The target is a polymer-forming cytoskeletal protein from Spirochaetota bacteria. Its binding site is an exposed strand edge, bordered by hydrophobic side chains and acidic loops.

Target sequence: MSKTTITEIIESEIDTVLAEDIDFTGELKFSKSLMIKGKFDGKINADGHLFIGPNAHVKAEIKTGKLTCYGKIDGPVFAKERVELSKEAILNGDVTTPDIIIESGCKFNGRCIMDEKQQHTATSTQQQPNASQSSSTSKK

Starting minibinder: SVYYNMYEYEEEVDGELKRYVKVAIYLDENEEDYIKLYPSPDEPYSEEIAERYRRKAERIVEEIEEHRNQ

Predicted starting complex, target first:
């Protein structure tokens, strides 16, 4: 089931909005919705819906649930559910996502990888954390 | 509600221990969602750097709360 239009930015519906004059380096983690309107440099590791405003410039490794981009991204994007790139968007980097909408006029410079295979490392399920491993005394 | 903590930490840079400030802004009371602000390598601790980061954190917290209360 696919959408044919990208999500409109309605700021009042977004949980966290970082204003246009907020520029920083760091790390973001969120499960709801967050909009970046300014400059960010760093890492985004989230499960929620990331919105990139039309005047934003994000230099980051991005992992998120959904991405809706009206601005500029430099870096790789992994979105578990969906990527939406507006006609004003500029994305320089590879995108891994099962679903993508790219509006006419968007400048996308990279590969879009949609055949994500489940990892074949048969990670054994370690359901027995060793509860007796509480011997380390936490130091403040 | 939204709040922040400032932390000091040490890193070895070119054989010297240097102190830095970082900020964590928590987006919920469970501290599971956050915005972390990291200094650049040329911003070691000083009272001026710490105050700049404090003011930035306070502003970000205020703006998020104002947005959520609109």
């Amino acid at each position: 089931m696919s959408k044919t239009t990208i999500t409109e930015i309605i700021e009042s519906e977004i949980d966290t909005v970082l204003a246009e004059d907020i520029d920083f380096t760091g790390e973001l983690k969120f499960s709801k919705s967050l909009m970046i309107k300014g400059k960010f440099d760093g890492k985004i590791n989230a499960d929620g819906h990331l919105f990139i405003g039309p005047n934003a410039h994000v230099k980051a490794e991005i992992k998120t649930g959904k991405l809706t981009c009206y601005g500029k991204i430099d870096g790789p994007v992994f979105a578990k559910e969906r990527v939406e790139l507006s006609k004003e968007a500029i994305l320089n980097g590879d995108v891994t996502t099962p679903d993508i909408i790219i509006e006419s006029g968007c400048k996308f410079n990279g590969r879009c990888i949609m055949d994500e295979k489940q990892q074949h490392t048969a990670t054994s399920t370690q359901q027995q954390p060793n509860a007796s491993q509480s011997s380390s005394t936490s130091k403040k | 509600s939204v709040y922040y903590n400032m932390y000091e930490y040490e890193e070895e840079v070119d054989g010297e221990l240097k102190r830095y400030v970082k900020v964590a802004i928590y987006l919920d009371e469970n501290e599971e969602d956050y915005i972390k602000l990291y200094p650049s390598p040329d911003e070691p601790y000083s009272e001026e750097i710490a105050e700049r980061y404090r003011r930035k954190a306070e502003r970000i917290v205020e703006e998020i709360e104002e947005h959520r209360n609109q």

The binder's third strand pairs with the target's Thr25, Glu27 and Lys29, while its helix lies alongside. Each step makes a few swaps in the best design so far. All structures and binding changes here are computed, not measured.

## Step 1: Positions 56 and 68

Only swaps that improve binding are kept. Do Lys56 to Trp and Arg68 to His qualify?

Prediction: They don't; binding goes down.

On the binder's helix, Trp56 trades a hydrogen bond to the target's Asp23 backbone for packing against Ile22 and Asp23. The shorter, mostly neutral His68 loses arginine's salt bridge to target Asp15 and hydrogen bonds to Asp15 and Thr16, plausibly the larger cost.

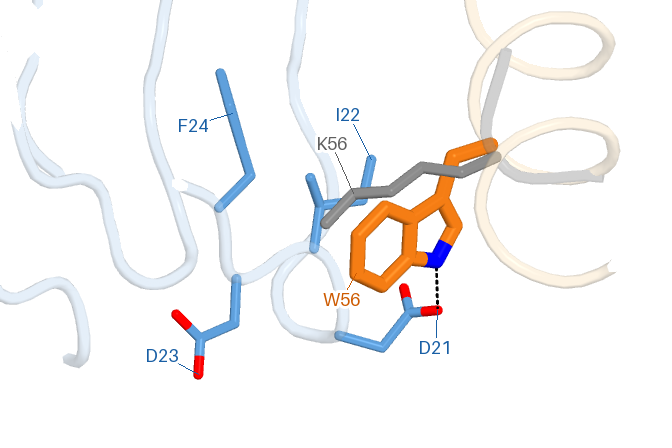
Lys56 to Trp near target Ile22 and Asp23, with the old side chain gray, the new one orange and target residues blue. The close-ups each come from a single predicted structure, whose polar contacts are dashed; only those that persist from model to model count as bonds in the text.

## Step 2: Positions 32 and 63

Do Glu32 to Lys and Glu63 to Gln bring about stronger binding?

Prediction: Yes, stronger binding results.

Glu63, on the helix, places a negative charge beside the target's Asp21. Neutral glutamine likely relieves that repulsion, and it hydrogen-bonds to the Val17 and Ala19 backbones while packing against Leu18 and Ala19. In the binder's loop, Lys32 gives up a backbone hydrogen bond to target Lys29. Both swaps carry forward.

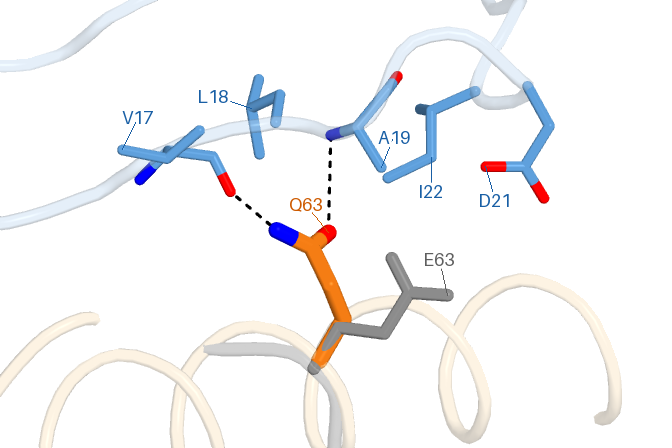
Glu63 to Gln beside target Val17, Leu18, Ala19 and Asp21.

## Step 3: Positions 34, 36 and 63

What's the verdict on Tyr34 to Met, Lys36 to Tyr and Gln63 to Lys?

Prediction: Indifferent, with no real change in binding.

Both strand positions keep their backbone pairing, and Tyr36 takes over Tyr34's packing against target Glu27 and Lys29. Lys63 exchanges glutamine's contacts for a salt bridge to target Asp21. These trades may roughly cancel.

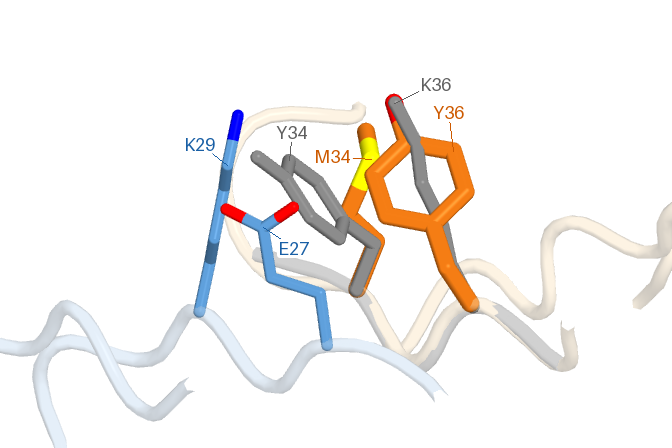
Lys36 to Tyr and Tyr34 to Met opposite target Glu27 and Lys29.

## Step 4: Positions 34, 60 and 63

Does combining Tyr34 to Asn, Ile60 to Trp and Gln63 to Tyr make a stronger binder?

Prediction: No, a much weaker one.

Asn34 keeps only its backbone pairing, and Tyr63 just grazes target Val17. Trp60 extends its packing from target Ile22 to Leu18 and Phe24, but the binder's Arg59 loses its salt bridge to Asp21, and other hydrogen bonds disappear. The bulky rings may unsettle the helix's fit.

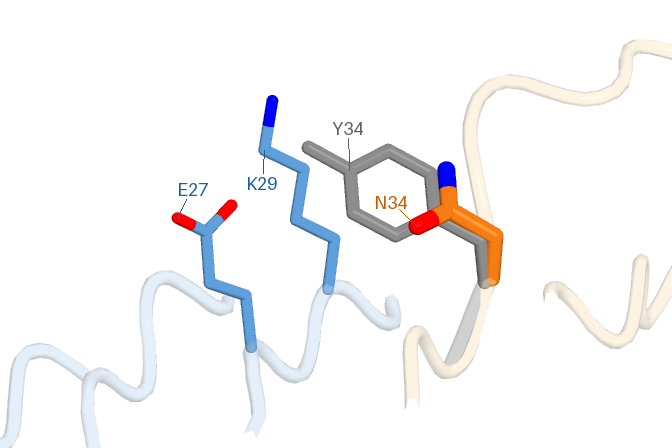
Tyr34 to Asn across from target Glu27 and Lys29.

## Step 5: Positions 32, 56 and 67

Does the design bind better with Lys32 to Glu, Lys56 to Gln and His67 to Ala?

Prediction: No, far worse.

Near the helix's end, His67 hydrogen-bonds to the target's Glu11 and Ile14 backbones and packs against Glu11 and Val17. Little alanine does none of this, making it the main suspect. Gln56 also loses the bond to target Asp23, while Glu32 regains its bond to Lys29.

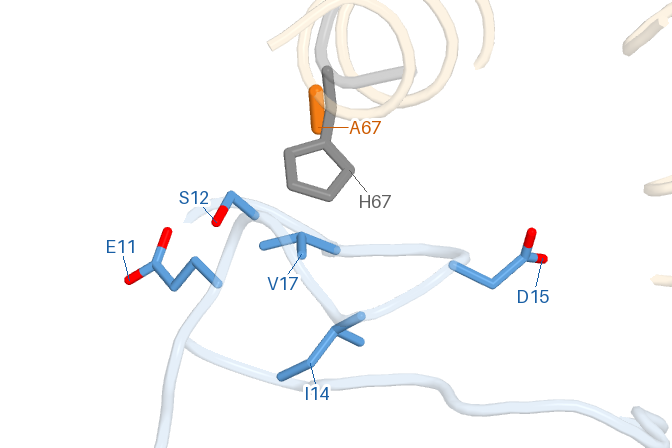
His67 to Ala near target Glu11, Ile14 and Val17.

## Step 6: Positions 32 and 33

Do Lys32 to Arg and Asp33 to Ser compromise binding?

Prediction: No, it matches the best design so far.

Arg32, like lysine, only brushes target Lys29. Its loop neighbor Ser33 still packs against target Phe30 but drops aspartate's Lys29 contact and hydrogen bonds to Ser31, which therefore seem dispensable.

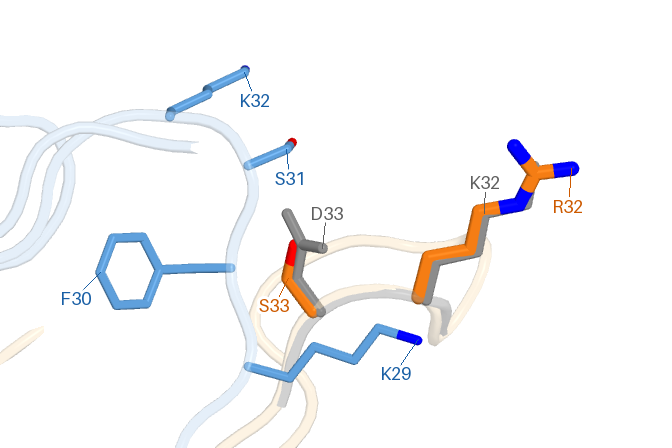
Asp33 to Ser and Lys32 to Arg beside target Lys29, Phe30 and Ser31.

## Step 7: Positions 33, 36 and 56

Do Asp33 to Tyr, Lys36 to Thr and Lys56 to Ala qualify as an improvement?

Prediction: They don't; binding falls sharply.

Tyr33 replaces the hydrogen bonds to target Ser31 with packing along Phe30, Ser31 and Lys32. Thr36 preserves strand pairing, Ala56 loses touch with the target, and the binder's Arg68 no longer bonds to Thr16. No single change clearly explains so large a drop.

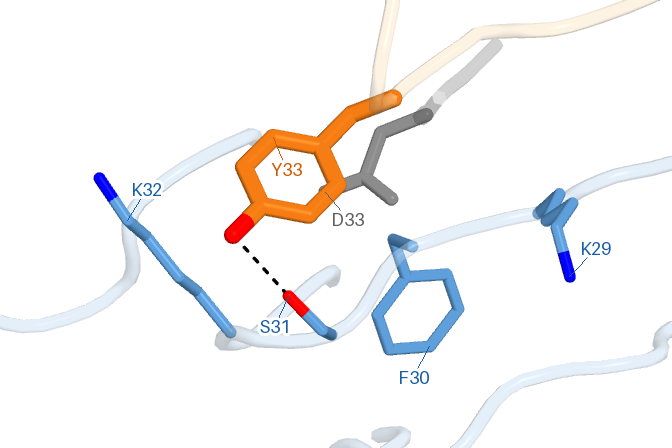
Asp33 to Tyr against target Phe30, Ser31 and Lys32.

## Step 8: Positions 27, 32 and 64

Does stronger binding follow from Leu27 to Asp, Lys32 to Trp and Ile64 to Leu?

Prediction: No, binding weakens greatly.

In the binder's loops, Asp27 gains a salt bridge to the target's Lys32, while Trp32 makes only glancing contact. On the helix, Leu64 loses isoleucine's snug fit against target Thr16 and Leu18. The binder's Ile35 also leaves Leu18, and Arg68 loses its salt bridge, suggesting a broader shift that the new charge pair cannot offset.

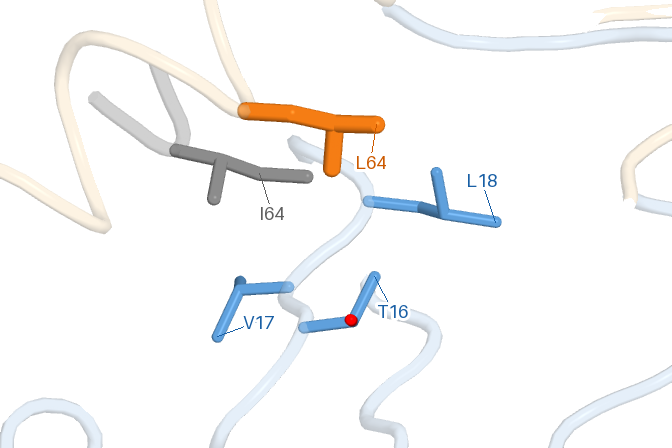
Ile64 to Leu near target Thr16, Val17 and Leu18.

## Step 9: Positions 33, 35 and 68

What's the verdict on Asp33 to Glu, Ile35 to Trp and Arg68 to Ala?

Prediction: Strongly unfavorable, with much weaker binding.

The complex has no reliable placement, so new contacts cannot be read. Ile35 normally nestles from the strand into target Leu18, Phe24 and Leu28, where tryptophan may be too large. Alanine also removes the charged group that holds target Asp15.

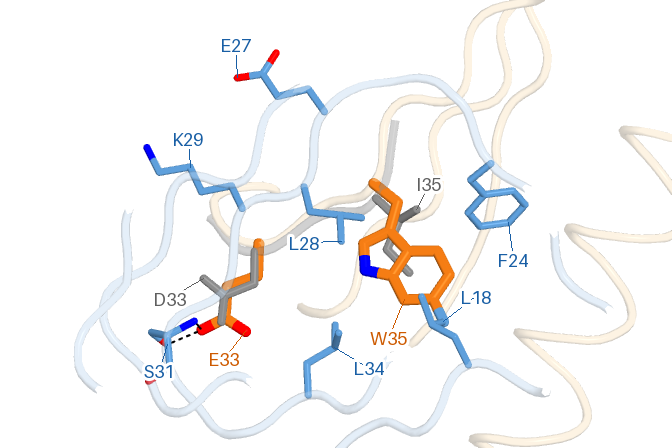
Ile35 to Trp and Asp33 to Glu, with target Leu18, Phe24, Leu28 and Ser31.

## Step 10: Positions 37 and 63

Is the variant with Leu37 to Asp and Gln63 to Lys a stronger binder?

Prediction: No, an equivalent one.

Asp37 still packs from the strand against target Phe24, surprisingly for a charged residue beside an aromatic ring. Lys63 again trades glutamine's contacts for a salt bridge to target Asp21, apparently an even exchange.

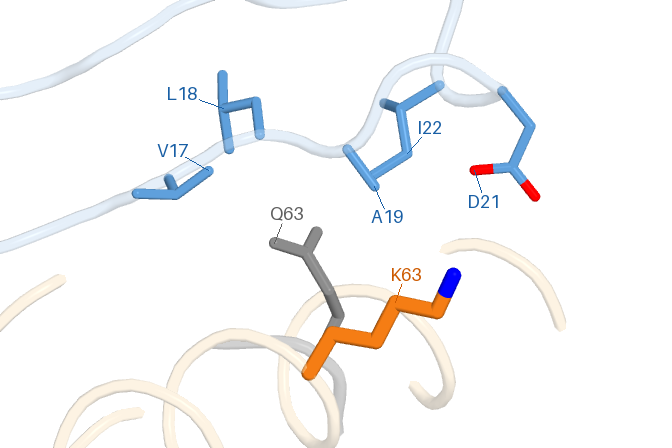
Gln63 to Lys beside target Val17, Ala19 and Asp21.

## Step 11: Positions 67 and 70

Does the design bind better with His67 to Met and Gln70 to His?

Prediction: No, worse.

Methionine's side chain cannot donate histidine's hydrogen bonds, and it only skims target Glu11 and Val17. Position 70, the binder's last, makes no lasting contact either way, so losing His67 is the likelier cause.

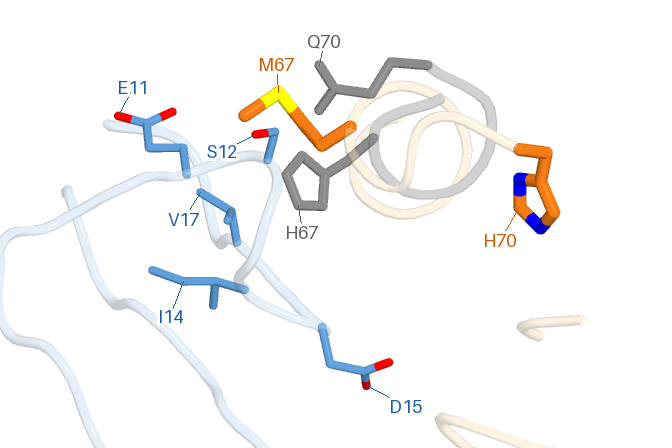
His67 to Met and Gln70 to His, with target Glu11, Ile14 and Val17.

## Step 12: Positions 34, 63 and 68

Do Tyr34 to Glu, Gln63 to Ile and Arg68 to Tyr compromise binding?

Prediction: Yes, severely.

Glu34 keeps its hold on target Lys29 but loses Glu27. Ile63 packs against target Ala19 and Ile22 without glutamine's hydrogen bonds. Uncharged Tyr68 hardly reaches Asp15 and Thr16, and the binder's His67 lets go of Glu11. The helix's polar anchoring appears to unravel.

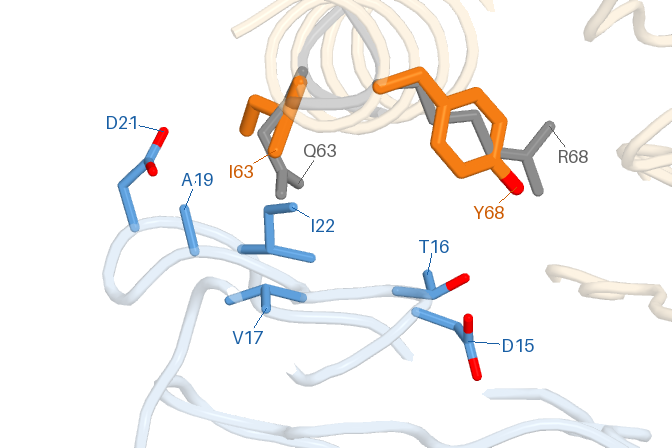
Gln63 to Ile and Arg68 to Tyr near target Asp15, Thr16, Ala19 and Ile22.

## Step 13: Positions 33 and 38

Do Asp33 to Asn and Tyr38 to Ser earn a place by improving binding?

Prediction: They don't; binding is flat.

Asn33 keeps the hydrogen bonds to target Ser31 without needing a charge. On the strand, Ser38 sheds tyrosine's contacts with target Gly26 and Glu27 but still pairs with Thr25, suggesting that the backbone matters most here.

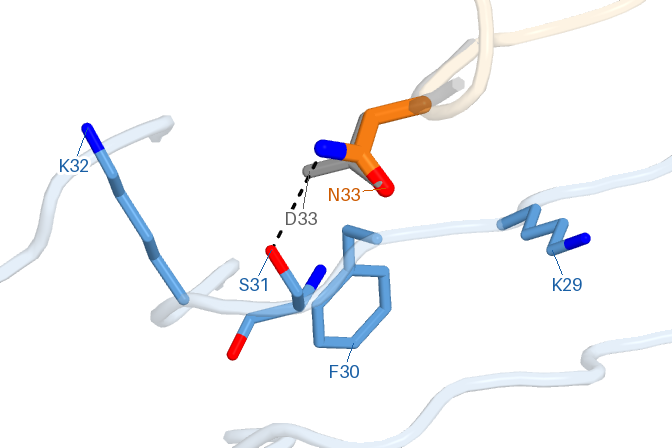
Asp33 to Asn beside target Phe30 and Ser31.

## Step 14: Positions 38, 56 and 60

Do Tyr38 to Leu, Lys56 to Leu and Ile60 to Met bring about stronger binding?

Prediction: Yes, binding strengthens.

Leu38 retains the strand pairing and packing, losing only the hydrogen bond to target Glu27, against which the binder's Lys36 now packs. Flexible Met60 reaches target Phe24 as well as Ile22, with Leu56 lightly touching both.

Better hydrophobic coverage may outweigh the lost hydrogen bonds, including those of Lys56 and Gln63, though no swap can take sole credit. All three carry forward.

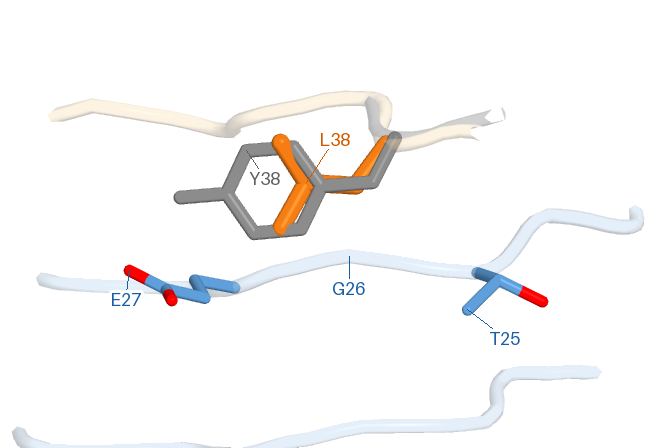
Tyr38 to Leu along target Thr25, Gly26 and Glu27.

## Step 15: Positions 5, 32 and 66

What's the verdict on Asn5 to Glu, Lys32 to Glu and Glu66 to Arg?

Prediction: Indifferent; binding stays about level.

Binder positions 5 and 66 make no stable target contact. Glu32 recovers its backbone hydrogen bond to target Lys29, while Asp33 stops packing there. This tolerance hints that Gln63 drove the gain in step 2.

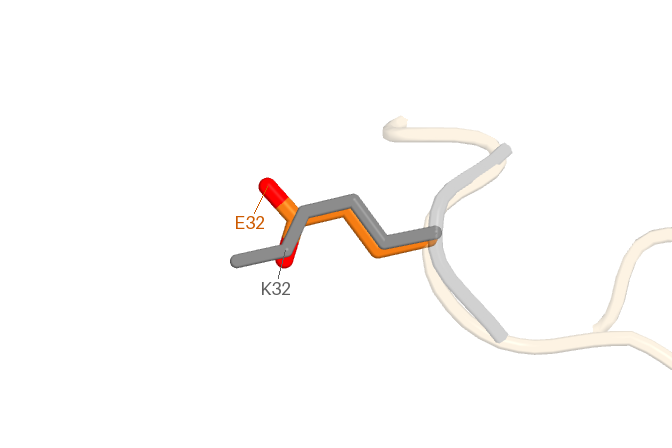
Lys32 to Glu, with no target residue close enough to draw.

## Step 16: Positions 4, 6 and 66

Do Tyr4 to Phe, Met6 to Gln and Glu66 to Arg make a stronger binder?

Prediction: No, an equivalent one.

Positions 4 and 6 on the binder's first strand and 66 on its helix stay clear of the interface, which probably explains why changing their polarity or charge does so little.

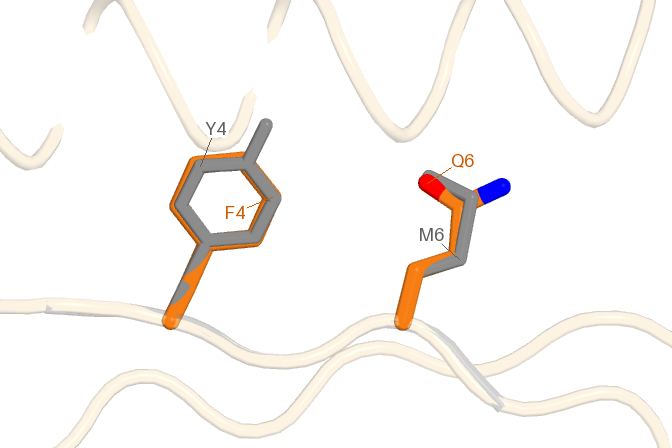
Met6 to Gln and Tyr4 to Phe, with no target residue near enough to show.

## Step 17: Positions 67 and 68

Does the design bind better with His67 to Thr and Arg68 to Lys?

Prediction: No, worse.

Short Thr67 loses histidine's hydrogen bonds and only grazes target Val17. Lys68 keeps the salt bridge and backbone bond to target Asp15 but misses Thr16. The binder's Gln63 regains its earlier contacts, yet that and the preserved charge seem insufficient to compensate.

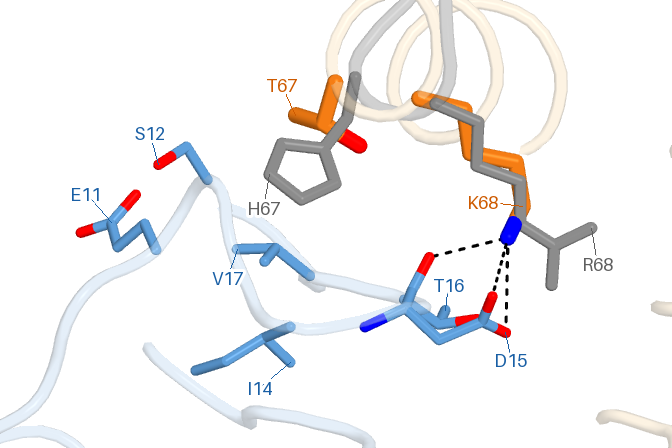
His67 to Thr and Arg68 to Lys near target Glu11, Asp15, Thr16 and Val17.

## What this target wants

The best design overall comes from step 14 and carries Lys32, Leu38, Leu56, Met60 and Gln63. It has a confidently modelled interface and is predicted to bind better than the start.

Final sequence: SVYYNMYEYEEEVDGELKRYVKVAIYLDENEKDYIKLLPSPDEPYSEEIAERYRRLAERMVEQIEEHRNQ

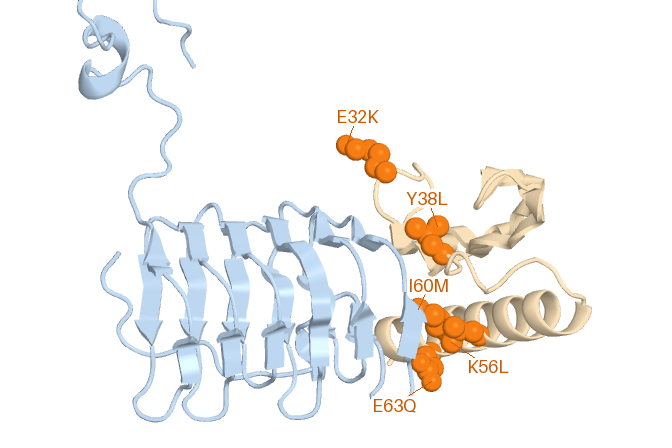
The final complex, with the target pale blue, the binder pale orange and side chains that differ from the start as orange spheres.

The predictions favor a binder strand whose positions 34, 36 and 38 pair backbone to backbone with target Lys29, Glu27 and Thr25, with some freedom in their side chains. Beside it, they favor medium-sized hydrophobic residues: Ile35 against target Leu18, Phe24 and Leu28, Met60 against Ile22 and Phe24, and Ile64 against Thr16 and Leu18.

On the helix, they favor keeping His67 for hydrogen bonds to the target backbone and Arg68 for Asp15 and Thr16, since every variant replacing either scores worse. Near target Asp21, the favored design retains Arg59's salt bridge, and glutamine or lysine looks preferable to an acid at binder position 63. Position 33 accepts small polar residues.

The predictions discourage large aromatics at binder positions 33, 35, 60 and 63, and even leucine at 64, although each of these appears only alongside other swaps.